# Side-chain swaps in a minibinder against a bacterial secondary thiamine-phosphate synthase enzyme

The starting design is a helical minibinder of 78 residues, and the prediction cannot place it with confidence on its target, a bacterial secondary thiamine-phosphate synthase enzyme. All structures and outcomes here come from computation, not measurement.

Target sequence: MNAFLKELKFPSTKHTYIKDITGVVNKSIKKVGAKQGFVIINSKHTTLGVIVNEIAEPNLLQDMIEHTLKHIPEDRRSTKVHKNYVHPTVDYKHRCQDNPYCNEIDEDYNAAAHIRALTFSHASVTLPVRNGKLELGKYQQVAIFEHDGRDGKGKNPIRQRTVQIWIYPANDFSVLS

Starting binder: SNMTYAEVLDFVEAMPFSKEGLPEDAARAAALVPESAVDQIFGGFSDDELEQQTEDWPVTDPEWKLAAVMLAFREARR

Folding the sequences together gives this model.
């Protein structure tokens, strides 16, 4: 069984956003020549999720983003609390300065981003391939969901993200009645 | 101009590029945005890595556009 890997690398600078990657995934499937099979779309980052939803509707995207920020707000001490952030903050226990095993260069209190990613998105999704493309319903797109973007101001370096597209072509295919 | 990368991203995302992704499109964008903001993300990419961005993403995406803008900045220095 042959498998193909495509890695997508990109900067993530918006605090929270959803980006449709259906076209990029379908391009990778086409480049491989896979007609049937499946893909695994895998985030390599604890605060970057993958979702399947109606991504083409911008009001729904805003509703999803605001819902996550309302229900799992930022830490008061987070360097990512910005002037457009309108929700009350919460003091979480997670922070590097109190953790002797933490050696992260980012001392930001980002427990909220971890919890939002865990709660409102998936680390990976598996999607079928049929007729050379993702087998999605009319209103379904696959997207990344950033929960912890960094804008590069001061000592807050921009996040570089990696998402993997693992492509597993099928050799034989039949539709059962 | 004091545009951040995030402001440059929004600006360039809204700019019309041709479907072909002509070099003139990237050059026009390069004249309107600060190199320092684009360099903050893509300055560490080799030319090959920048070209990979334009292979991976559609021309309508800011990843394509900003990688092309970074290449335009580098071409202007040659």
């Amino acid at each position: 069984m042959n498998a193909f890997l495509k890695e997508l690398k990109f900067p993530s600078t918006k605090h929270t956003y959803i980006k449709d990657i259906t076209g990029v995934v379908n391009k990778s499937i086409k480049k491989v020549g896979a007609k049937q099979g499946f893909v695994i779309i895998n985030s390599k980052h604890t605060t970057l999720g993958v979702i399947v939803n109606e991504i083409a509707e911008p009001n729904l995207l805003q509703d999803m983003i605001e819902h996550t920020l309302k229900h799992i707000p930022e830490d008061r001490r987070s360097t990512k609390v910005h002037k457009n952030y309108v929700h009350p903050t919460v003091d979480y226990k997670h922070r590097c300065q109190d953790n002797p095993y933490c050696n992260e260069i980012d001392e930001d209190y980002n427990a909220a981003a971890h919890i939002r990613a865990l709660t409102f998105s998936h680390a990976s999704v598996t999607l079928p391939v049929r007729n050379g493309k993702l087998e999605l319903g009319k209103y379904q797109q696959v997207a990344i969901f950033e929960h912890d973007g960094r804008d590069g101001k001061g000592k807050n370096p921009i996040r570089q993200r990696t998402v993997q597209i693992w492509i597993y072509p099928a050799n034989d295919f039949s539709v059962l009645s | 101009s004091n545009m951040t990368y995030a402001e440059v991203l929004d600006f360039v995302e809204a700019m019309p590029f041709s479907k072909e992704g002509l070099p003139e499109d990237a050059a026009r964008a390069a004249a309107l945005v600060p190199e320092s903001a684009v360099d903050q993300i893509f300055g560490g990419f080799s030319d090959d890595e920048l070209e990979q961005q334009t292979e991976d993403w559609p021309v309508t995406d800011p990843e394509w556009k900003l990688a092309a803008v970074m290449l335009a900045f580098r071409e202007a220095r040659r």

Each round makes one or two swaps in the current lead, the best binder so far, and is judged against it.

1. W57I replaces a loop tryptophan whose partners are unknown, since the start has no settled position. Once W57I is in the sequence, predicted affinity is lower. This variant cannot be placed reliably either, so no contacts explain the drop. The start remains the current lead.

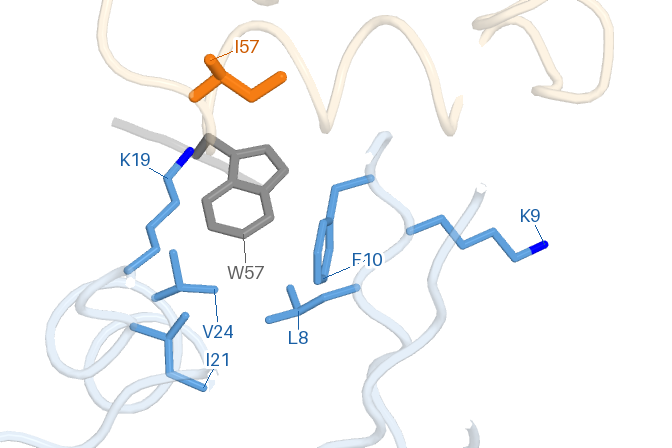
W57I near target L8, F10, K19 and V24, with the old side chain gray, the new one orange and target residues blue. These views use one predicted model apiece and draw its polar contacts as dashes; the text counts only contacts that most of the models share.

2. F45Y adds a hydroxyl to a loop phenylalanine, again with no known partners. The predicted outcome is a gain of affinity. The binder now takes a defined position, with Y45 lying against target Q160 and hydrogen-bonding to it. The hydroxyl plausibly supplies a polar anchor that phenylalanine cannot. F45Y is kept.

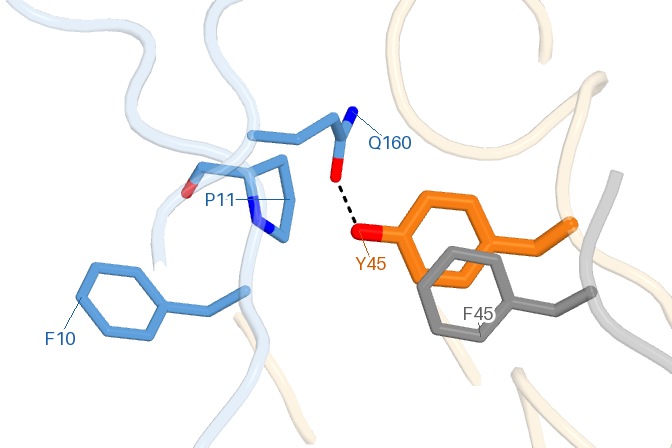
F45Y with target F10, P11 and Q160.

3. Q52F puts an aromatic ring in helix 4, where glutamine only grazes target K6. The computed verdict on this variant is an impaired binder. F52 finds no lasting partner. Binder E49 gains a salt bridge to target K9 and binder E63 meets target P11, but binder W57 leaves target L8. A greasy ring with nothing to cover may be a liability.

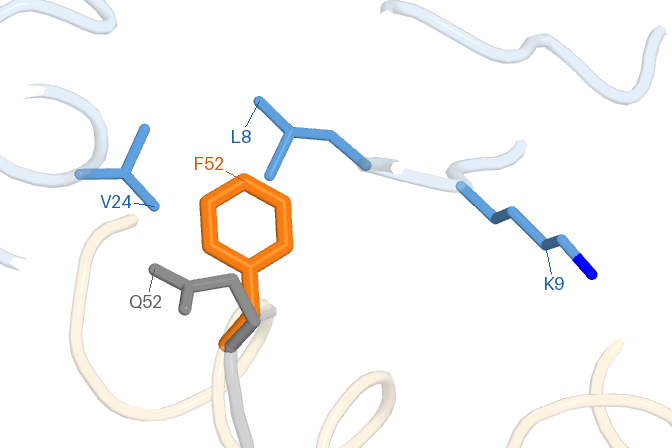
Q52F with target L8, K9 and V24, the old binder laid onto the new pose.

4. W57K puts a charge in place of the tryptophan, which now rests against target L8, F10, K19, I21 and V24. With W57K in place, affinity is expected to fall. The lysine merely brushes target K19, and new contacts from binder I41, Y45 and E49 do not compensate. A mostly hydrophobic patch with its own lysine probably suits a positive charge poorly.

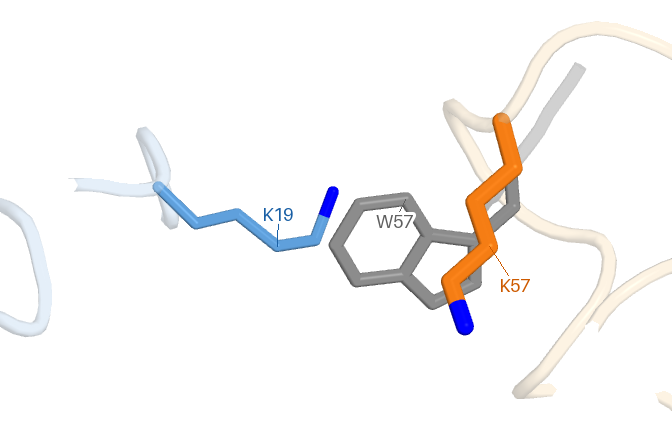
W57K with target K19, the old binder laid onto the new pose.

5. Q52V replaces the glutamine beside target K6 with a small, branched side chain. The predicted outcome is a loss of affinity. Valine also scarcely reaches K6. Binder I41, Y45 and E49 gain contacts, while binder D56 comes off target L8. Valine's low preference for helices may contribute, though the contacts give no clear cause.

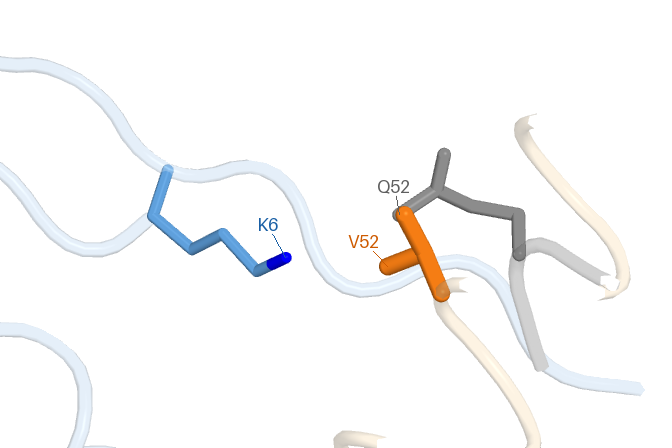
Q52V with target K6.

6. W57F shrinks the ring that covers target L8, F10, K19, I21 and V24. The modelled verdict is an improved binder. F57 holds on to F10, K19 and V24, while binder Y45 settles against target F10 and P11 and hydrogen-bonds to the F10 backbone. The smaller ring may let the binder seat better while still covering the hydrophobic patch. W57F joins the current lead.

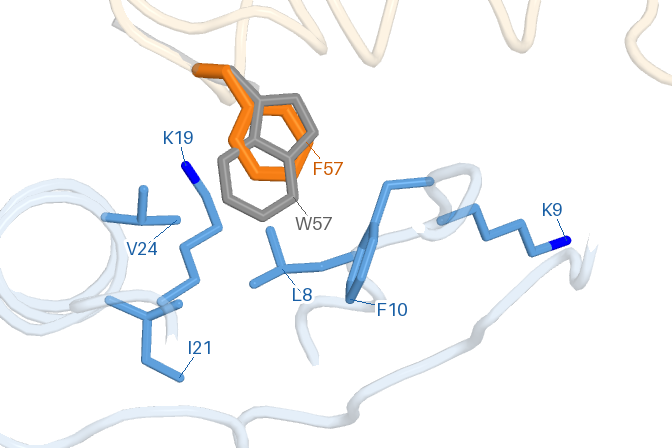
W57F with target L8, F10, K19, I21 and V24.

7. A6S+G44E changes a helix 1 alanine that skims target D151 and a loop glycine that skims target Q160. Once both are in the sequence, predicted affinity is about the same. Neither new side chain holds a contact, suggesting that both lie at the fringe. Binder Y45 loses its contacts with target F10 and P11 at no evident net cost. Neither swap is kept.

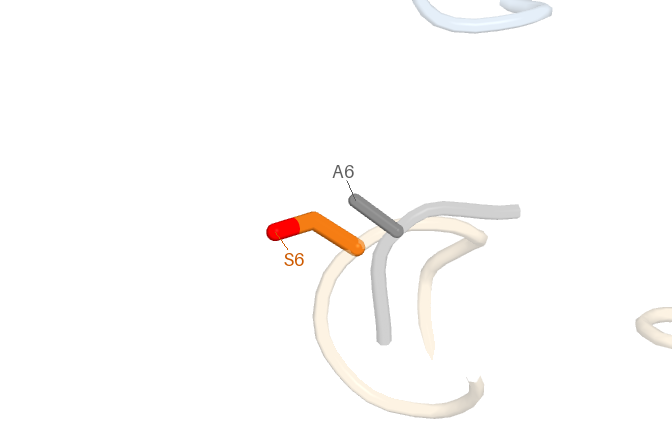
A6S, with no target residue close enough to draw.

8. I41G removes a helix 3 side chain that leans on target I158. The prediction is essentially no change in affinity. Glycine makes only glancing contact with target I158 and Q160, so the isoleucine's packing seems dispensable here. The current lead retains I41.

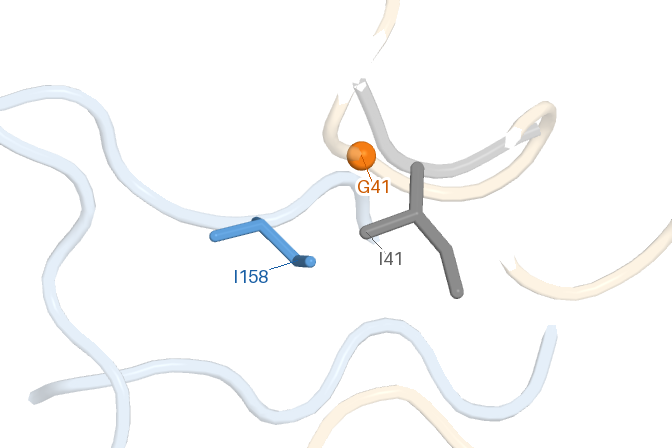
I41G with target I158.

9. G44Q gives an amide side chain to the glycine near target Q160. The computed verdict is a weaker binder. Q44 lies against Q160 and hydrogen-bonds to it, but binder Y45 loses its bond to the target F10 backbone and binder Q53 stops packing against target K9. The new bond may come at the expense of the surrounding fit.

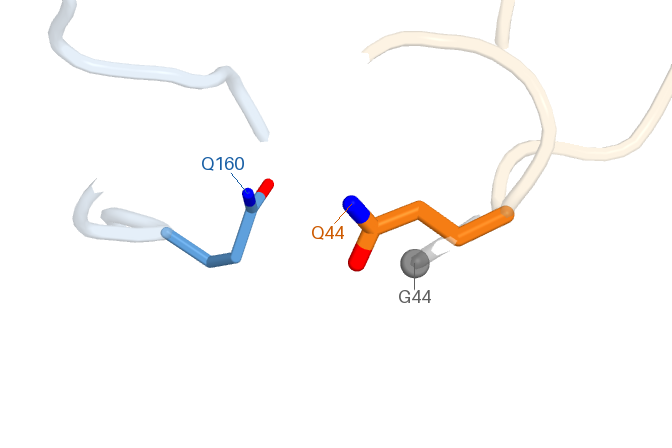
G44Q with target Q160.

10. F57Y adds a hydroxyl to the ring sitting on target F10, K19 and V24. With F57Y in the sequence, predicted affinity is far lower. Y57 keeps F10 and K19 but loses V24, and binder Y45 lets go of target F10 and P11, although binder D56 and E63 gain contacts. Round 7 tolerates the same Y45 losses, so the likelier cause is a hydroxyl that fits this hydrophobic patch badly.

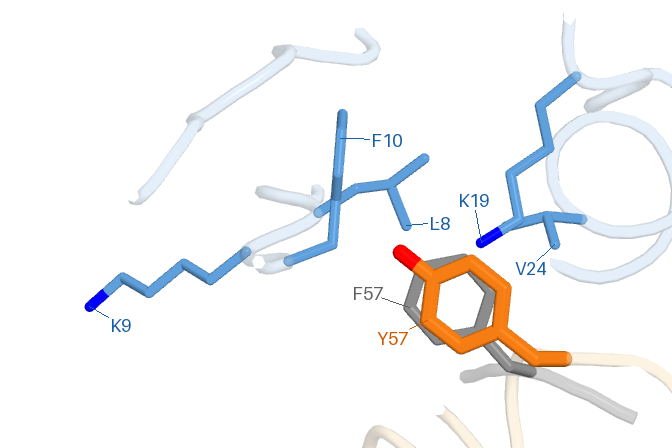
F57Y with target L8, F10, K19 and V24.

11. Q53M replaces a helix 4 glutamine that lies along target K9 and hydrogen-bonds to its backbone. The predicted outcome is a gain of affinity. Methionine rests on target P11 instead, and binder L9 reaches target K14, though binder Y45 loses target F10. Nonpolar packing against the proline ring appears to be worth more than the bonds given up. Q53M is carried forward.

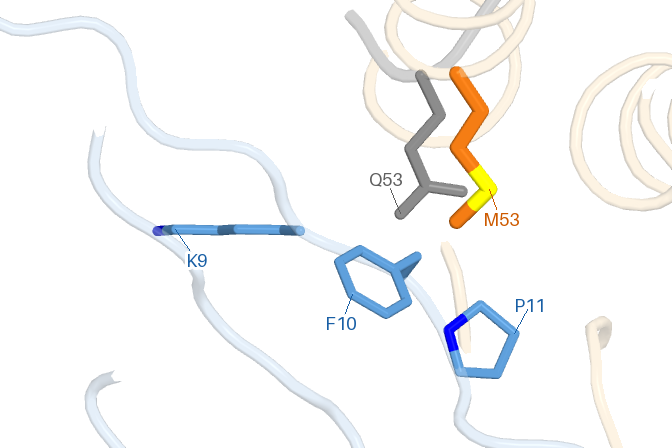
Q53M with target K9, F10 and P11.

12. L9K+Y45T changes the helix 1 leucine on target K14 and the tyrosine that contacts target P11 and bonds to target Q160. The modelled verdict is a severely impaired binder. The new lysine meets target T13 and binder Y5 gains target I158, but T45 hardly reaches Q160. Threonine is probably too short to stand in for tyrosine, although the lysine could share the blame.

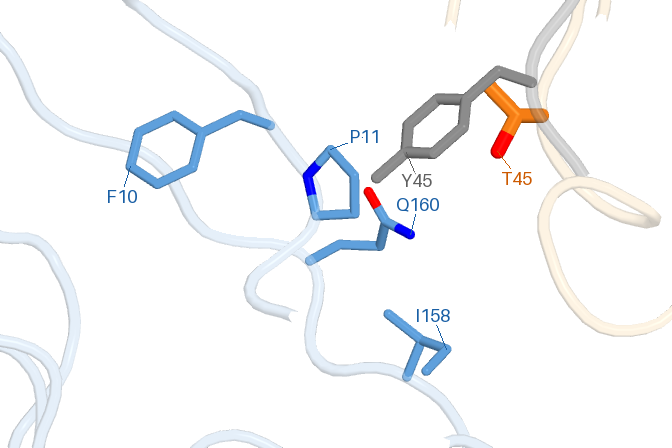
Y45T with target F10, P11, I158 and Q160.

13. L9V+I41G trims the leucine on target K14 and removes the isoleucine side chain, which by now touches target P11, T13 and I158. Once both swaps are in, predicted affinity is far higher. V9 sits on T13, and G41 makes a backbone hydrogen bond to target Q160. Binder Y5 bonds to the target S12 backbone and meets I158, while binder Y45 regains target F10. Smaller residues may let helices 1 and 3 approach more closely. I41G alone is neutral on an earlier lead and L9V is never tried alone, so the credit goes to the pair. Both are kept.

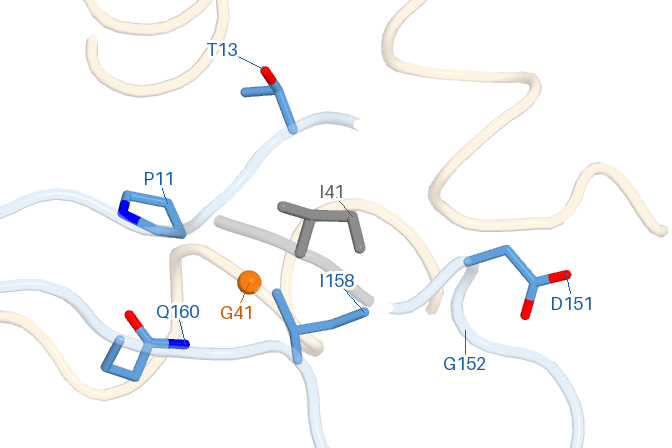
I41G with target P11, T13, I158 and Q160.

14. Q52E puts a negative charge in place of the glutamine that grazes target K6. The predicted outcome is little or no change in affinity. E52 forms a salt bridge with K6, but the attraction may only repay the cost of taking both charges partly out of water. The current lead keeps Q52.

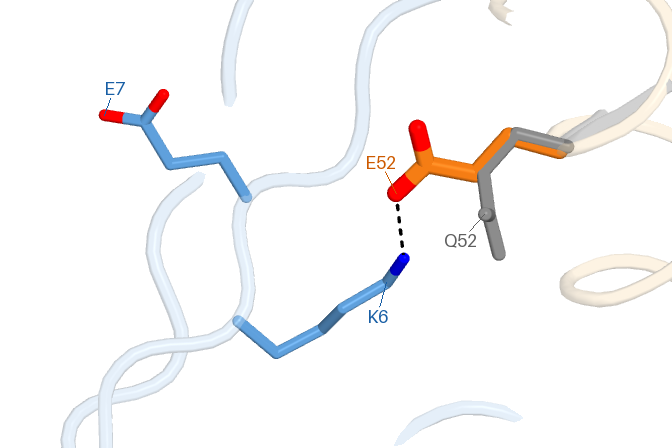
Q52E with target K6 and E7.

15. F42Q exchanges a helix 3 ring resting on target P11 for a polar amide. The computed verdict is a much weaker binder. Q42 has no stable partner, and the hydrogen bonds from binder Y5 to target S12 and from binder G41 and Y45 to target Q160 disappear. The ring likely helps hold the binder in the position those bonds need.

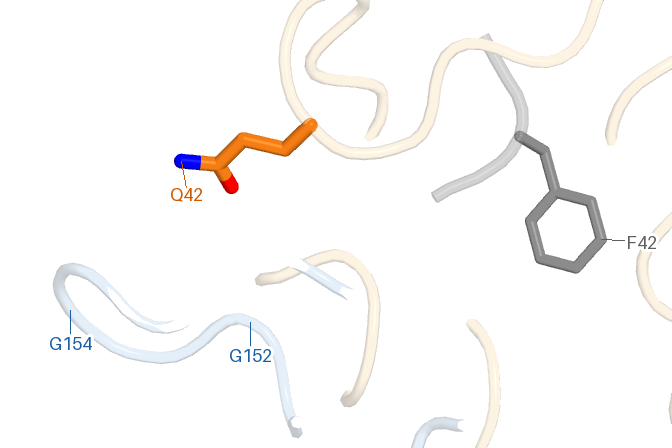
F42Q with target G152 and G154, the old binder laid onto the new pose.

The best design is the lead from round 13, carrying L9V+I41G+F45Y+Q53M+W57F. It is predicted to bind far better than the start, with a confidently modelled interface.

Final binder: SNMTYAEVVDFVEAMPFSKEGLPEDAARAAALVPESAVDQGFGGYSDDELEQMTEDFPVTDPEWKLAAVMLAFREARR

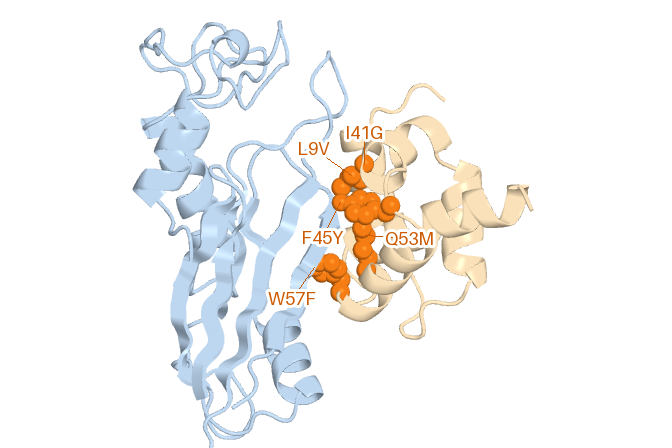
The final complex, with the target pale blue, the binder pale orange and side chains that differ from the start as orange spheres.

The predictions favor nonpolar cover for two parts of this target. The patch at target F10, K19 and V24 prefers phenylalanine at binder position 57, ahead of tryptophan, while isoleucine, lysine and tyrosine all set the design back. Target P11 is well served by binder F42, Y45 and M53, and glutamine does worse at both 42 and 53.

Polar contacts surround that packing. Tyrosine at binder position 45 offers both a ring and a hydrogen bond to target Q160. The small binder pair V9 and G41 is favored together, accompanied by hydrogen bonds to target S12 and Q160. The final model also bonds the backbones of binder A6 and target D151, and pairs binder E13 with target K14, binder D56 with target K6, and binder D61 and E63 with target K19, though no swap tests those salt bridges.

At the fringe, the predictions argue against hydrophobic residues at binder position 52 and glutamine at 44. An extra salt bridge or hydrogen bond at those positions brings no predicted gain, so the priority is to preserve the fit around target F10, P11 and Q160.